Biochemist: The target is a BPL/LPL catalytic domain-containing protein from Planctomycetota: MTNDTCLPPAEVLIDHLPMDGAFNMALDEALLELAAEREHSIVRIYRWSEPTVSLGCFQARTGPVPPQFRSLPTVRRLSGGGAILHDQELTYSVVLPAQHAARHNPSGLYATVHGALIRLLGDCGAAALLRADHDVRLAAIRDAANAATPPANAEPFLCFLRGDPNDVVHGTGSKIIGSAQRRRRGVILQHGSILLRTSALAADLPGIQDLVPNFLLAEFTERLPAAVAAAVADRWTVRDVTAAELQRAEDIRGRSA

The starting nanobody, numbered sequentially along its chain, is: DVQLVESGGGLVQAGGSLRVSCAASGRTSIIAIMGWFRQAPGKEREFVAAIVWFDGKTYYADSVKGRFTISRDSAKNTVYLQMNSLKPEDTAVYYCAASNTYDPSSLSEPDFYNYWGQGTQVTVSS

Folding the sequences together gives this model.
Amino acid sequence: MTNDTCLPPAEVLIDHLPMDGAFNMALDEALLELAAEREHSIVRIYRWSEPTVSLGCFQARTGPVPPQFRSLPTVRRLSGGGAILHDQELTYSVVLPAQHAARHNPSGLYATVHGALIRLLGDCGAAALLRADHDVRLAAIRDAANAATPPANAEPFLCFLRGDPNDVVHGTGSKIIGSAQRRRRGVILQHGSILLRTSALAADLPGIQDLVPNFLLAEFTERLPAAVAAAVADRWTVRDVTAAELQRAEDIRGRSA
Amino acid sequence: DVQLVESGGGLVQAGGSLRVSCAASGRTSIIAIMGWFRQAPGKEREFVAAIVWFDGKTYYADSVKGRFTISRDSAKNTVYLQMNSLKPEDTAVYYCAASNTYDPSSLSEPDFYNYWGQGTQVTVSS
């Protein structure tokens, strides 16, 4: 086992303010670019200043945009997958350097991070599982929930209406966390949405607070950066975004404008 | 940009108990670990106890294990050190410390901590 146990330290960026989607995506990209020059992982927890649709990096617009989303800001993620509505959520992002042990099994990073999130959810009052584990124990319930969202015409516009074994689901089968990756020369970006409440724009996607009214949101939010950091590192330092990181993000926004 | 203020020190007889507190203010969101150190006259500052902010896990120096308890109140950004069965050799200035870094292998090292309080005197009479 050459590097399977190598866990470089992480740096955790403080989330100061909700930002627009162009900035959020530009900073994720800046951190991914800078990771080629770094030996540390980066963890970021962020929020969105307004409802926004993000499209996967290779996602084509293959059908009409549902009316409720047509006027929303739309951004393109670095990561794959389908469209995500960002509204009532917290978003996490990890960027892992090339020497990180996850490079040997990048798809396993979903379960690793989601496992840490499931533990934190439980500590804060919300029972949750990976969809694969839920399906084994409660297969009929999960299959019925997924079958109620027909993928055939086929994929729902919002990818949260589709099932994946690594999704985090509540005991009811409702998907509450989903993630996507971008891999670039050994560096991995993984980011994901943690649904807090149903959006008025997507009434069929309940969030944690809808499913668990007594959920300890303040404690969850406080502990979330460290829980993500602990999934990818044995030690970490909390810091601000640097001027160099911000400049790189601004340069990226200029390329996309 | 993090300020730490200790309180609760004083004079106590051997075998007695005392609780010291440390309130953090300023940019407390960067705190990963809080701890207590102590320094007796002519001695080096020594590790007493630490608590990991995000999960409450605690660590103790062998000399205080079983007698001292570190705890936290996250809402008040405050850490406590409950000191029981006090001995004259516990006499020291007790310092609160905080680090923006989580590293369990470094908790006992004074250089690991970025922020320090001014200290509070604890005196245990025989």
């Amino acid at each position: 086992m050459t590097n399977d146990t190598c866990l470089p330290p992480a740096e955790v960026l403080i989330d100061h303010l909700p930002m627009d989607g162009a900035f959020n995506m530009a900073l994720d990209e800046a951190l991914l670019e800078l990771a080629a020059e770094r030996e540390h992982s980066i963890v970021r927890i962020y929020r969105w200043s307004e409802p926004t649709v993000s499209l996967g990096c290779f996602q084509a617009r293959t059908g009409p945009v549902p009316p409720q989303f047509r006027s929303l800001p739309t951004v393109r993620r670095l990561s794959g997958g389908g469209a995500i509505l960002h509204d009532q959520e917290l978003t996490y992002s990890v960027v892992l350097p090339a020497q990180h042990a996850a490079r040997h099994n990048p798809s396993g990073l979903y379960a690793t991070v989601h496992g840490a999130l499931i533990r934190l959810l439980g500590d804060c009052g919300a029972a949750a599982l990976l969809r694969a584990d839920h399906d084994v124990r409660l297969a009929a319930i999960r299959d019925a929930a997924n079958a109620a969202t027909p993928p055939a015409n086929a994929e729902p516009f919002l990818c949260f209406l589709r099932g994946d074994p690594n999704d985090v689901v509540h005991g009811t089968g409702s998907k509450i966390i989903g993630s996507a990756q971008r891999r670039r020369r050994g560096v991995i970006l993984q980011h994901g949405s943690i649904l807090l409440r149903t959006s008025a724009l997507a009434a069929d996607l309940p969030g944690i607070q809808d499913l668990v009214p007594n959920f300890l949101l303040a404690e969850f939010t406080e502990r979330l950066p460290a829980a993500v950091a602990a999934a990818v590192a044995d030690r970490w330092t909390v810091r601000d975004v640097t001027a160099a990181e911000l400049q790189r993000a601004e340069d990226i926004r200029g390329r996309s404008a | 940009d993090v300020q730490l203020v200790e309180s609760g020190g004083g004079l106590v007889q051997a075998g007695g108990s005392l609780r010291v507190s440390c309130a953090a203010s300023g940019r407390t969101s960067i705190i990963a670990i809080m701890g207590w150190f102590r320094q007796a006259p002519g001695k080096e500052r020594e590790f007493v106890a630490a608590i990991v902010w995000f999960d409450g896990k605690t660590y103790y120096a062998d000399s205080v294990k079983g007698r001292f308890t570190i705890s936290r109140d996250s809402a008040k950004n405050t850490v406590y050190l409950q000191m029981n069965s006090l001995k004259p050799e516990d006499t020291a200035v007790y310092y609160c410390a905080a680090s923006n870094t989580y590293d369990p292998s470094s908790l006992s090292e004074p250089d690991f901590y970025n922020y320090w309080g001014q200290g509070t005197q604890v005196t245990v009479s025989s």

Structural biologist: All the structures and binding effects here are computed rather than measured.

Biochemist: Good or bad for binding: Tyr102 to Trp with Pro104 to Tyr, in the nanobody's CDR3?

Structural biologist: Very bad, by prediction, so both swaps are dropped. Tyr102 lies against the target's Asp234 and Trp236 and forms a backbone hydrogen bond with Trp236, while Pro104 grazes Asp234. The variant has no reliable pose. Extra bulk or the loss of proline's rigidity might disturb the loop.

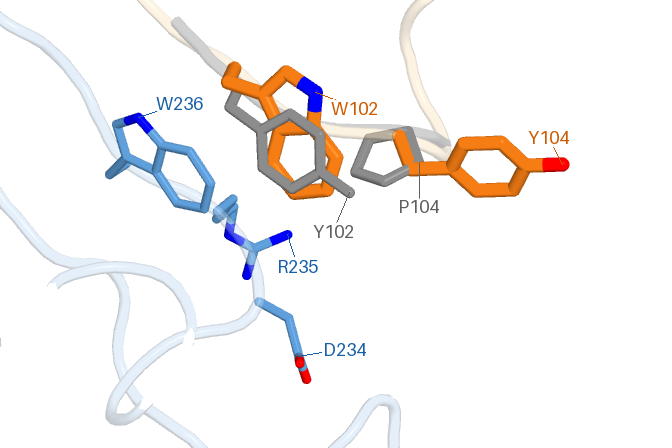
Tyr102 to Trp and Pro104 to Tyr near Asp234, Arg235 and Trp236, with old side chains gray, new ones orange and target residues blue. Only one of the repeated predictions is pictured each time, with dashes for its possible hydrogen bonds; the text goes by what most predictions agree on, which may be fewer bonds.

Biochemist: Does Ser29 to Pro in CDR1, with Asp55 to Ser in CDR2, strengthen binding?

Structural biologist: No, predicted binding gets far weaker, and no dependable pose emerges. Ser29 only brushes the target's Ile14 and Val238, and Asp55 has no lasting contact, so lost contacts explain little. Proline might distort CDR1, but the swaps aren't separated.

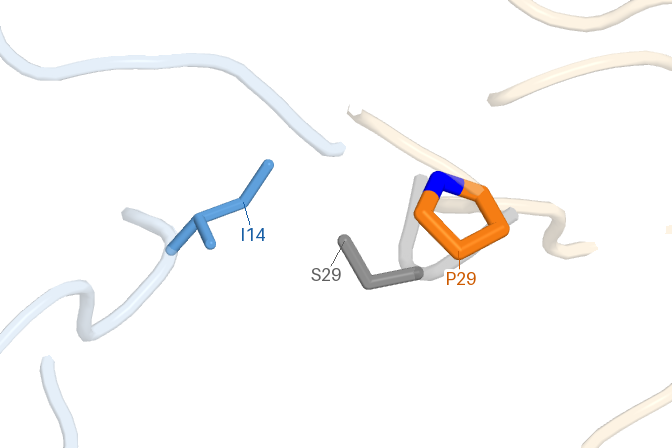
Ser29 to Pro near the target's Ile14, with the variant overlaid on the earlier design's pose.

Biochemist: Would Val52 to Ala in CDR2, with Ser105 to Arg in CDR3, hurt how the nanobody sticks?

Structural biologist: No, it should help, and this becomes the working design. Position 52 stays off the target either way. Ser105 has no stable contact, whereas arginine forms a salt bridge with the target's Asp234, though it also approaches the like-charged Arg235. The bridge may contribute, but Ala52 could matter too.

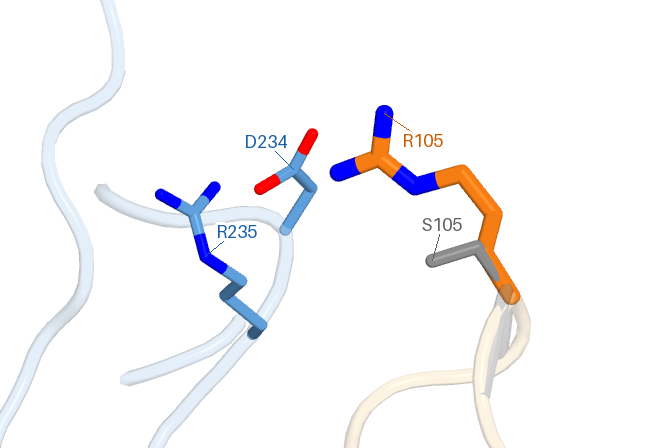
Ser105 to Arg beside the target's Asp234 and Arg235.

Biochemist: What does Trp53 to Val in CDR2, with Asn100 to Leu in CDR3, do to the strength of the complex?

Structural biologist: It's predicted to weaken it, so neither stays. Valine loses Trp53's slight contact with the target's Glu222. Leucine keeps the backbone pairing with the target's Val238, but cannot make asparagine's side-chain hydrogen bond to that backbone. The nanobody's Tyr102 gains packing against Asp234, while Arg105 loses its salt bridge. Any of these losses could contribute.

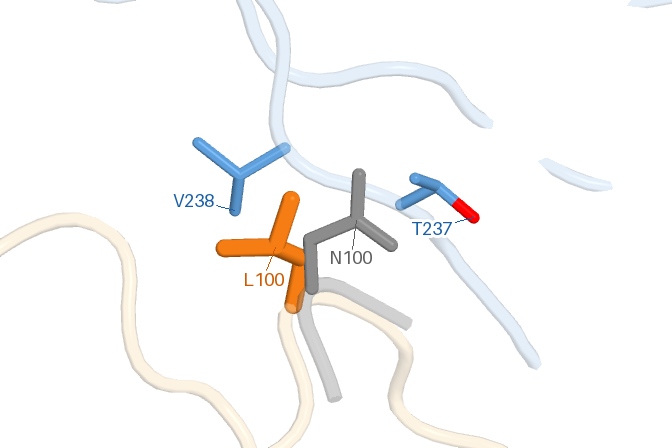
Asn100 to Leu beside the target's Thr237 and Val238.

Biochemist: Is Asp55 to Gln, with Asp103 to Leu in CDR3, good or bad for binding?

Structural biologist: Very bad in the predictions, with no trustworthy pose. In the working design, Asp55 skims the target's Arg223 and Asp103 rests against its Arg235. Both swaps remove a negative charge near an arginine, which may cost electrostatic attraction.

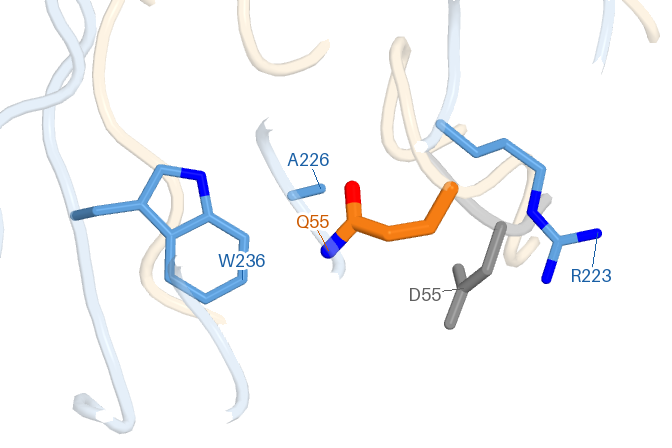
Asp55 to Gln near the target's Arg223, Ala226 and Trp236.

Biochemist: Does Asp55 to Glu with Asp103 to Glu make binding stronger?

Structural biologist: No, it's expected to get weaker. Glu55 packs against the target's Ala226, and Glu103 still meets Arg235. However, the nanobody's Ile30 loses contact with the target's Ile14, and the Arg105 salt bridge disappears. With charge preserved, I'd infer that extra length suits at least one position poorly. Both aspartates stay.

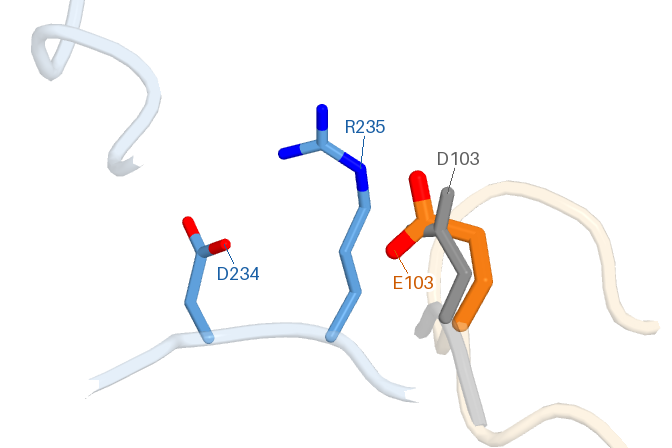
Asp103 to Glu beside the target's Asp234 and Arg235.

Biochemist: Would Asp103 to Ser with Arg105 to Lys hurt binding?

Structural biologist: Yes, it's predicted to hurt, so the working design stands. Serine still touches the target's Arg235 but offers no countercharge. Lysine stays positive, yet makes no lasting contact where arginine bridges to Asp234. Either swap could be responsible.

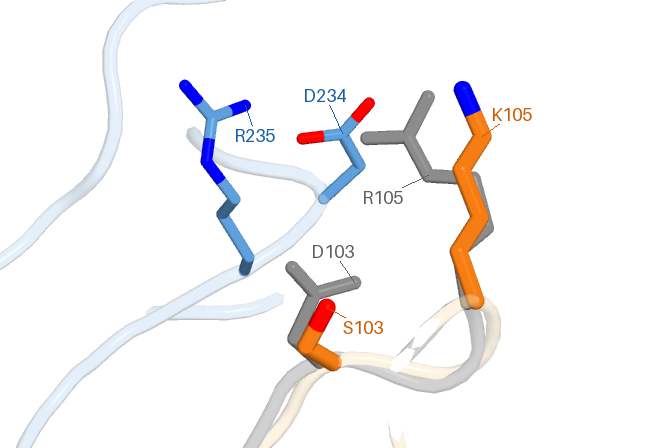
Arg105 to Lys and Asp103 to Ser near the target's Asp234 and Arg235.

Biochemist: What do Asn100 to Arg and Tyr102 to Phe do to the complex?

Structural biologist: Nothing notable to its predicted strength, and they aren't adopted. Phenylalanine keeps tyrosine's packing and backbone bond with the target's Trp236, suggesting the hydroxyl is dispensable. Arg100 retains the backbone pairing with Val238 and trades asparagine's side-chain hydrogen bond for packing against Thr237. So that bond seems replaceable, and its loss may not explain the Leu100 variant.

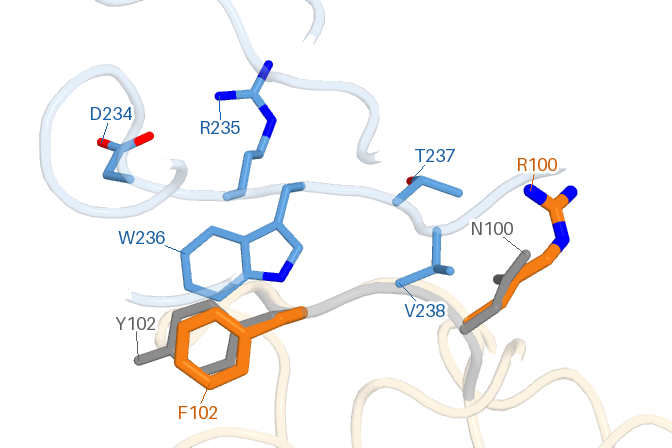
Asn100 to Arg and Tyr102 to Phe along the target's Asp234, Arg235, Trp236, Thr237 and Val238.

Biochemist: Good or bad for binding: Ile30 to Leu, in CDR1?

Structural biologist: Good, by prediction, and it joins the working design. Just before this swap, isoleucine packs only against the target's Ile14, whereas leucine reaches both Ile14 and Val238. Branching farther from the backbone probably fits this hydrophobic patch better. The nanobody's Trp53 also gains a hydrogen bond to the target's Glu222.

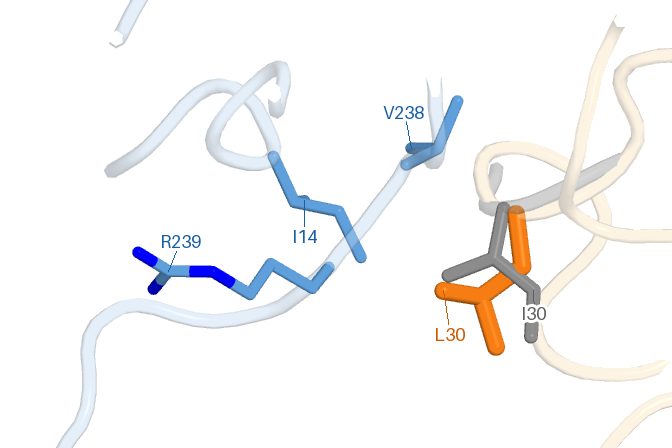
Ile30 to Leu near the target's Ile14, Val238 and Arg239.

Biochemist: Does Tyr102 to Gly strengthen binding?

Structural biologist: No, modelled binding is far weaker, with no convincing pose, so tyrosine stays. Glycine removes the ring lying against the target's Trp236 and probably loosens the backbone that bonds to it. Given the Phe and Trp variants, a single aromatic ring looks suitable, though Trp is never tested alone.

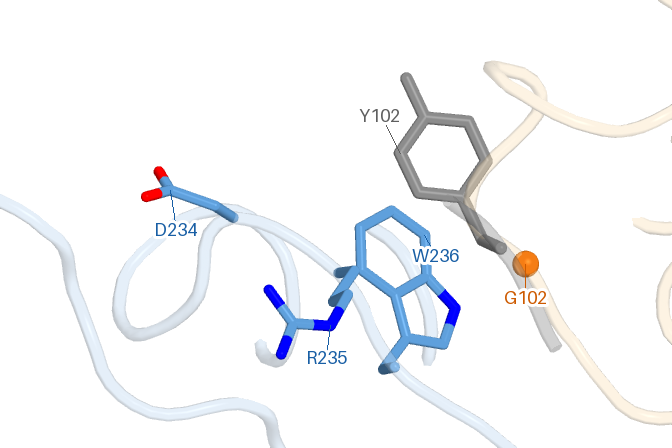
Tyr102 to Gly beside the target's Asp234, Arg235 and Trp236.

Biochemist: Would Phe54 to Trp in CDR2, with Phe112 to Leu in CDR3, hurt how it sticks?

Structural biologist: No, it should actually help, and both enter the working design. Phe54 packs against the target's Ala226 and Trp236, with a backbone hydrogen bond to Arg223. Tryptophan keeps all that and also covers Ala227 and Ala230. These small alanines plausibly leave room on the helix for a broad ring. Position 112 stays off the target, though an indirect contribution remains possible.

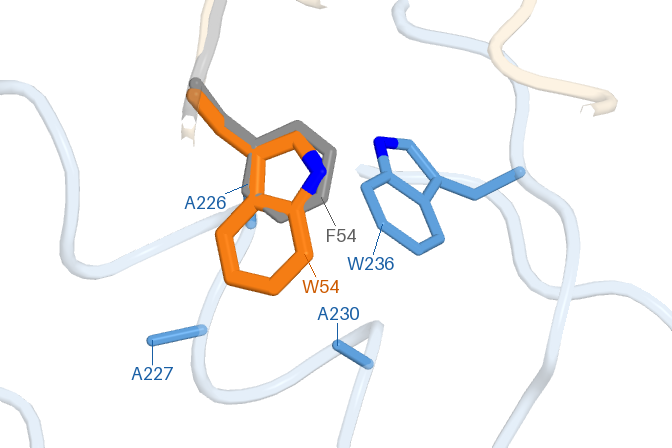
Phe54 to Trp against the target's Ala226, Ala227, Ala230 and Trp236.

Biochemist: What does Ser29 to Val with Trp53 to His do to binding?

Structural biologist: Little, as far as the predictions go, so neither is kept. Valine turns serine's glancing contacts into packing against the target's Ile14. Histidine loses Trp53's contact with Glu222, which by now is faint. The effects may cancel, or both may be small.

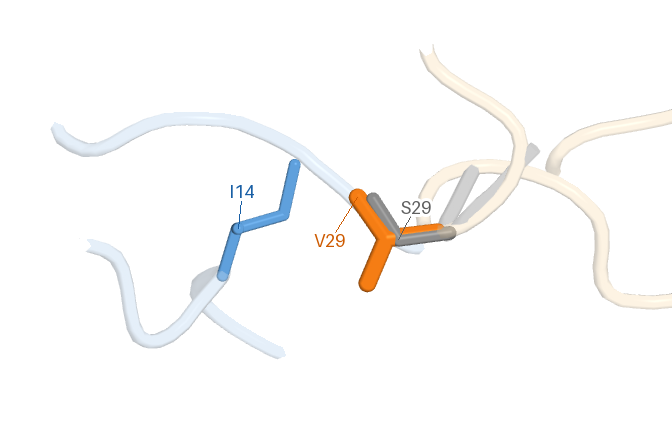
Ser29 to Val beside the target's Ile14.

Biochemist: Is Arg105 to Lys on its own good or bad?

Structural biologist: Neither, by prediction, and arginine stays. In this working design, Arg105 no longer bridges to the target's Asp234 and merely grazes Thr5, so lysine, with no stable contact, gives up little. That casts some suspicion on Ser103 in the earlier pairing, although the salt bridge is still there to lose in that comparison.

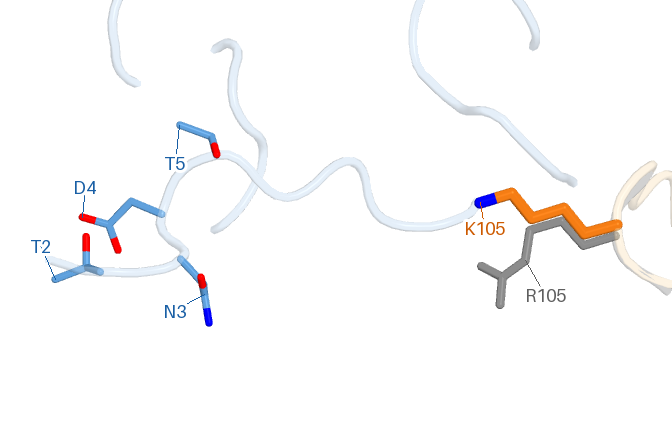
Arg105 to Lys near the target's Thr2, Asn3, Asp4 and Thr5.

Biochemist: Does Thr101 to Pro, in CDR3, strengthen binding?

Structural biologist: No, predicted binding gets far weaker. Thr101 hydrogen-bonds to the target's Thr237, while proline only brushes Trp236 and Thr237. The pose shifts: the nanobody's Asn100 loses its backbone pairing with Val238, Leu30 leaves Val238, and Trp54 leaves Ala230. Proline lacks both a hydroxyl and a backbone NH, and its ring probably disrupts the alignment with the target's strand.

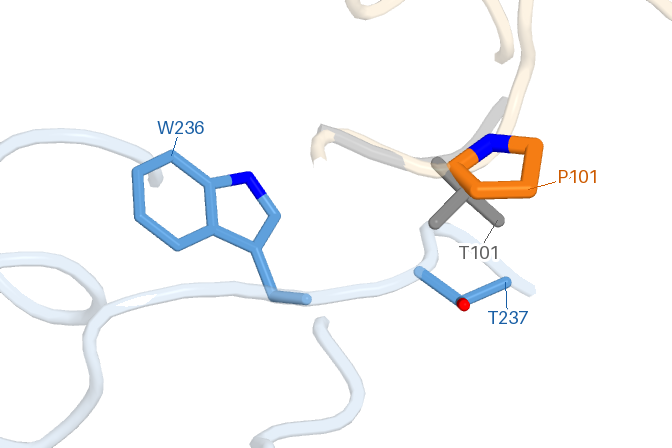
Thr101 to Pro beside the target's Trp236 and Thr237.

Biochemist: Which design comes out best overall?

Structural biologist: The one carrying Leu30, Ala52, Trp54, Arg105 and Leu112. Its interface is confidently modelled, and it is predicted to bind far better than the start: DVQLVESGGGLVQAGGSLRVSCAASGRTSLIAIMGWFRQAPGKEREFVAAIAWWDGKTYYADSVKGRFTISRDSAKNTVYLQMNSLKPEDTAVYYCAASNTYDPRSLSEPDLYNYWGQGTQVTVSS

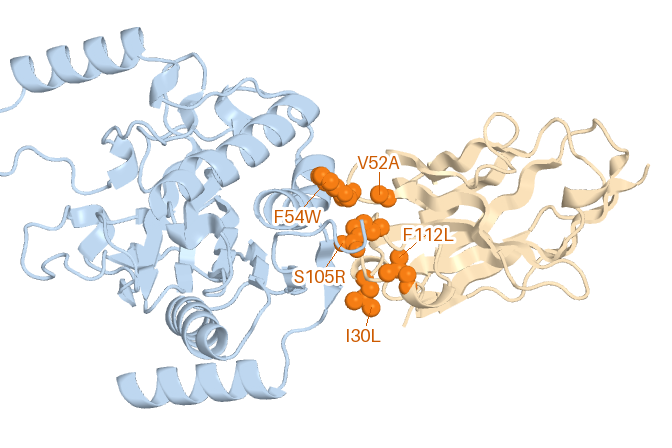
The whole final complex, with the target pale blue, the nanobody pale orange and side chains that differ from the start as orange spheres.

Biochemist: So what does this target want from a binder?

Structural biologist: The predictions favor a CDR3 paired with the target's strand from Arg235 to Val238. That means backbone bonds from nanobody positions 100 and 102, a hydrogen-bonding threonine at 101, a Tyr or Phe ring at 102 against Trp236, and probably a short acidic side chain at 103 beside Arg235.

Around that, they favor leucine at 30 against the target's Ile14 and Val238, and a broad aromatic at 54 over the helix alanines and Trp236. The nanobody's Arg27, never varied, makes a salt bridge with the target's Asp240 in both the starting and final designs, whereas the bridge from 105 doesn't persist.

The clearest things to avoid are proline at 101 and glycine at 102. Proline at 29, Trp102 with Tyr104, Val53 with Leu100, and replacing Asp55 or Asp103 also fare poorly in the predictions, though that evidence comes only from paired swaps.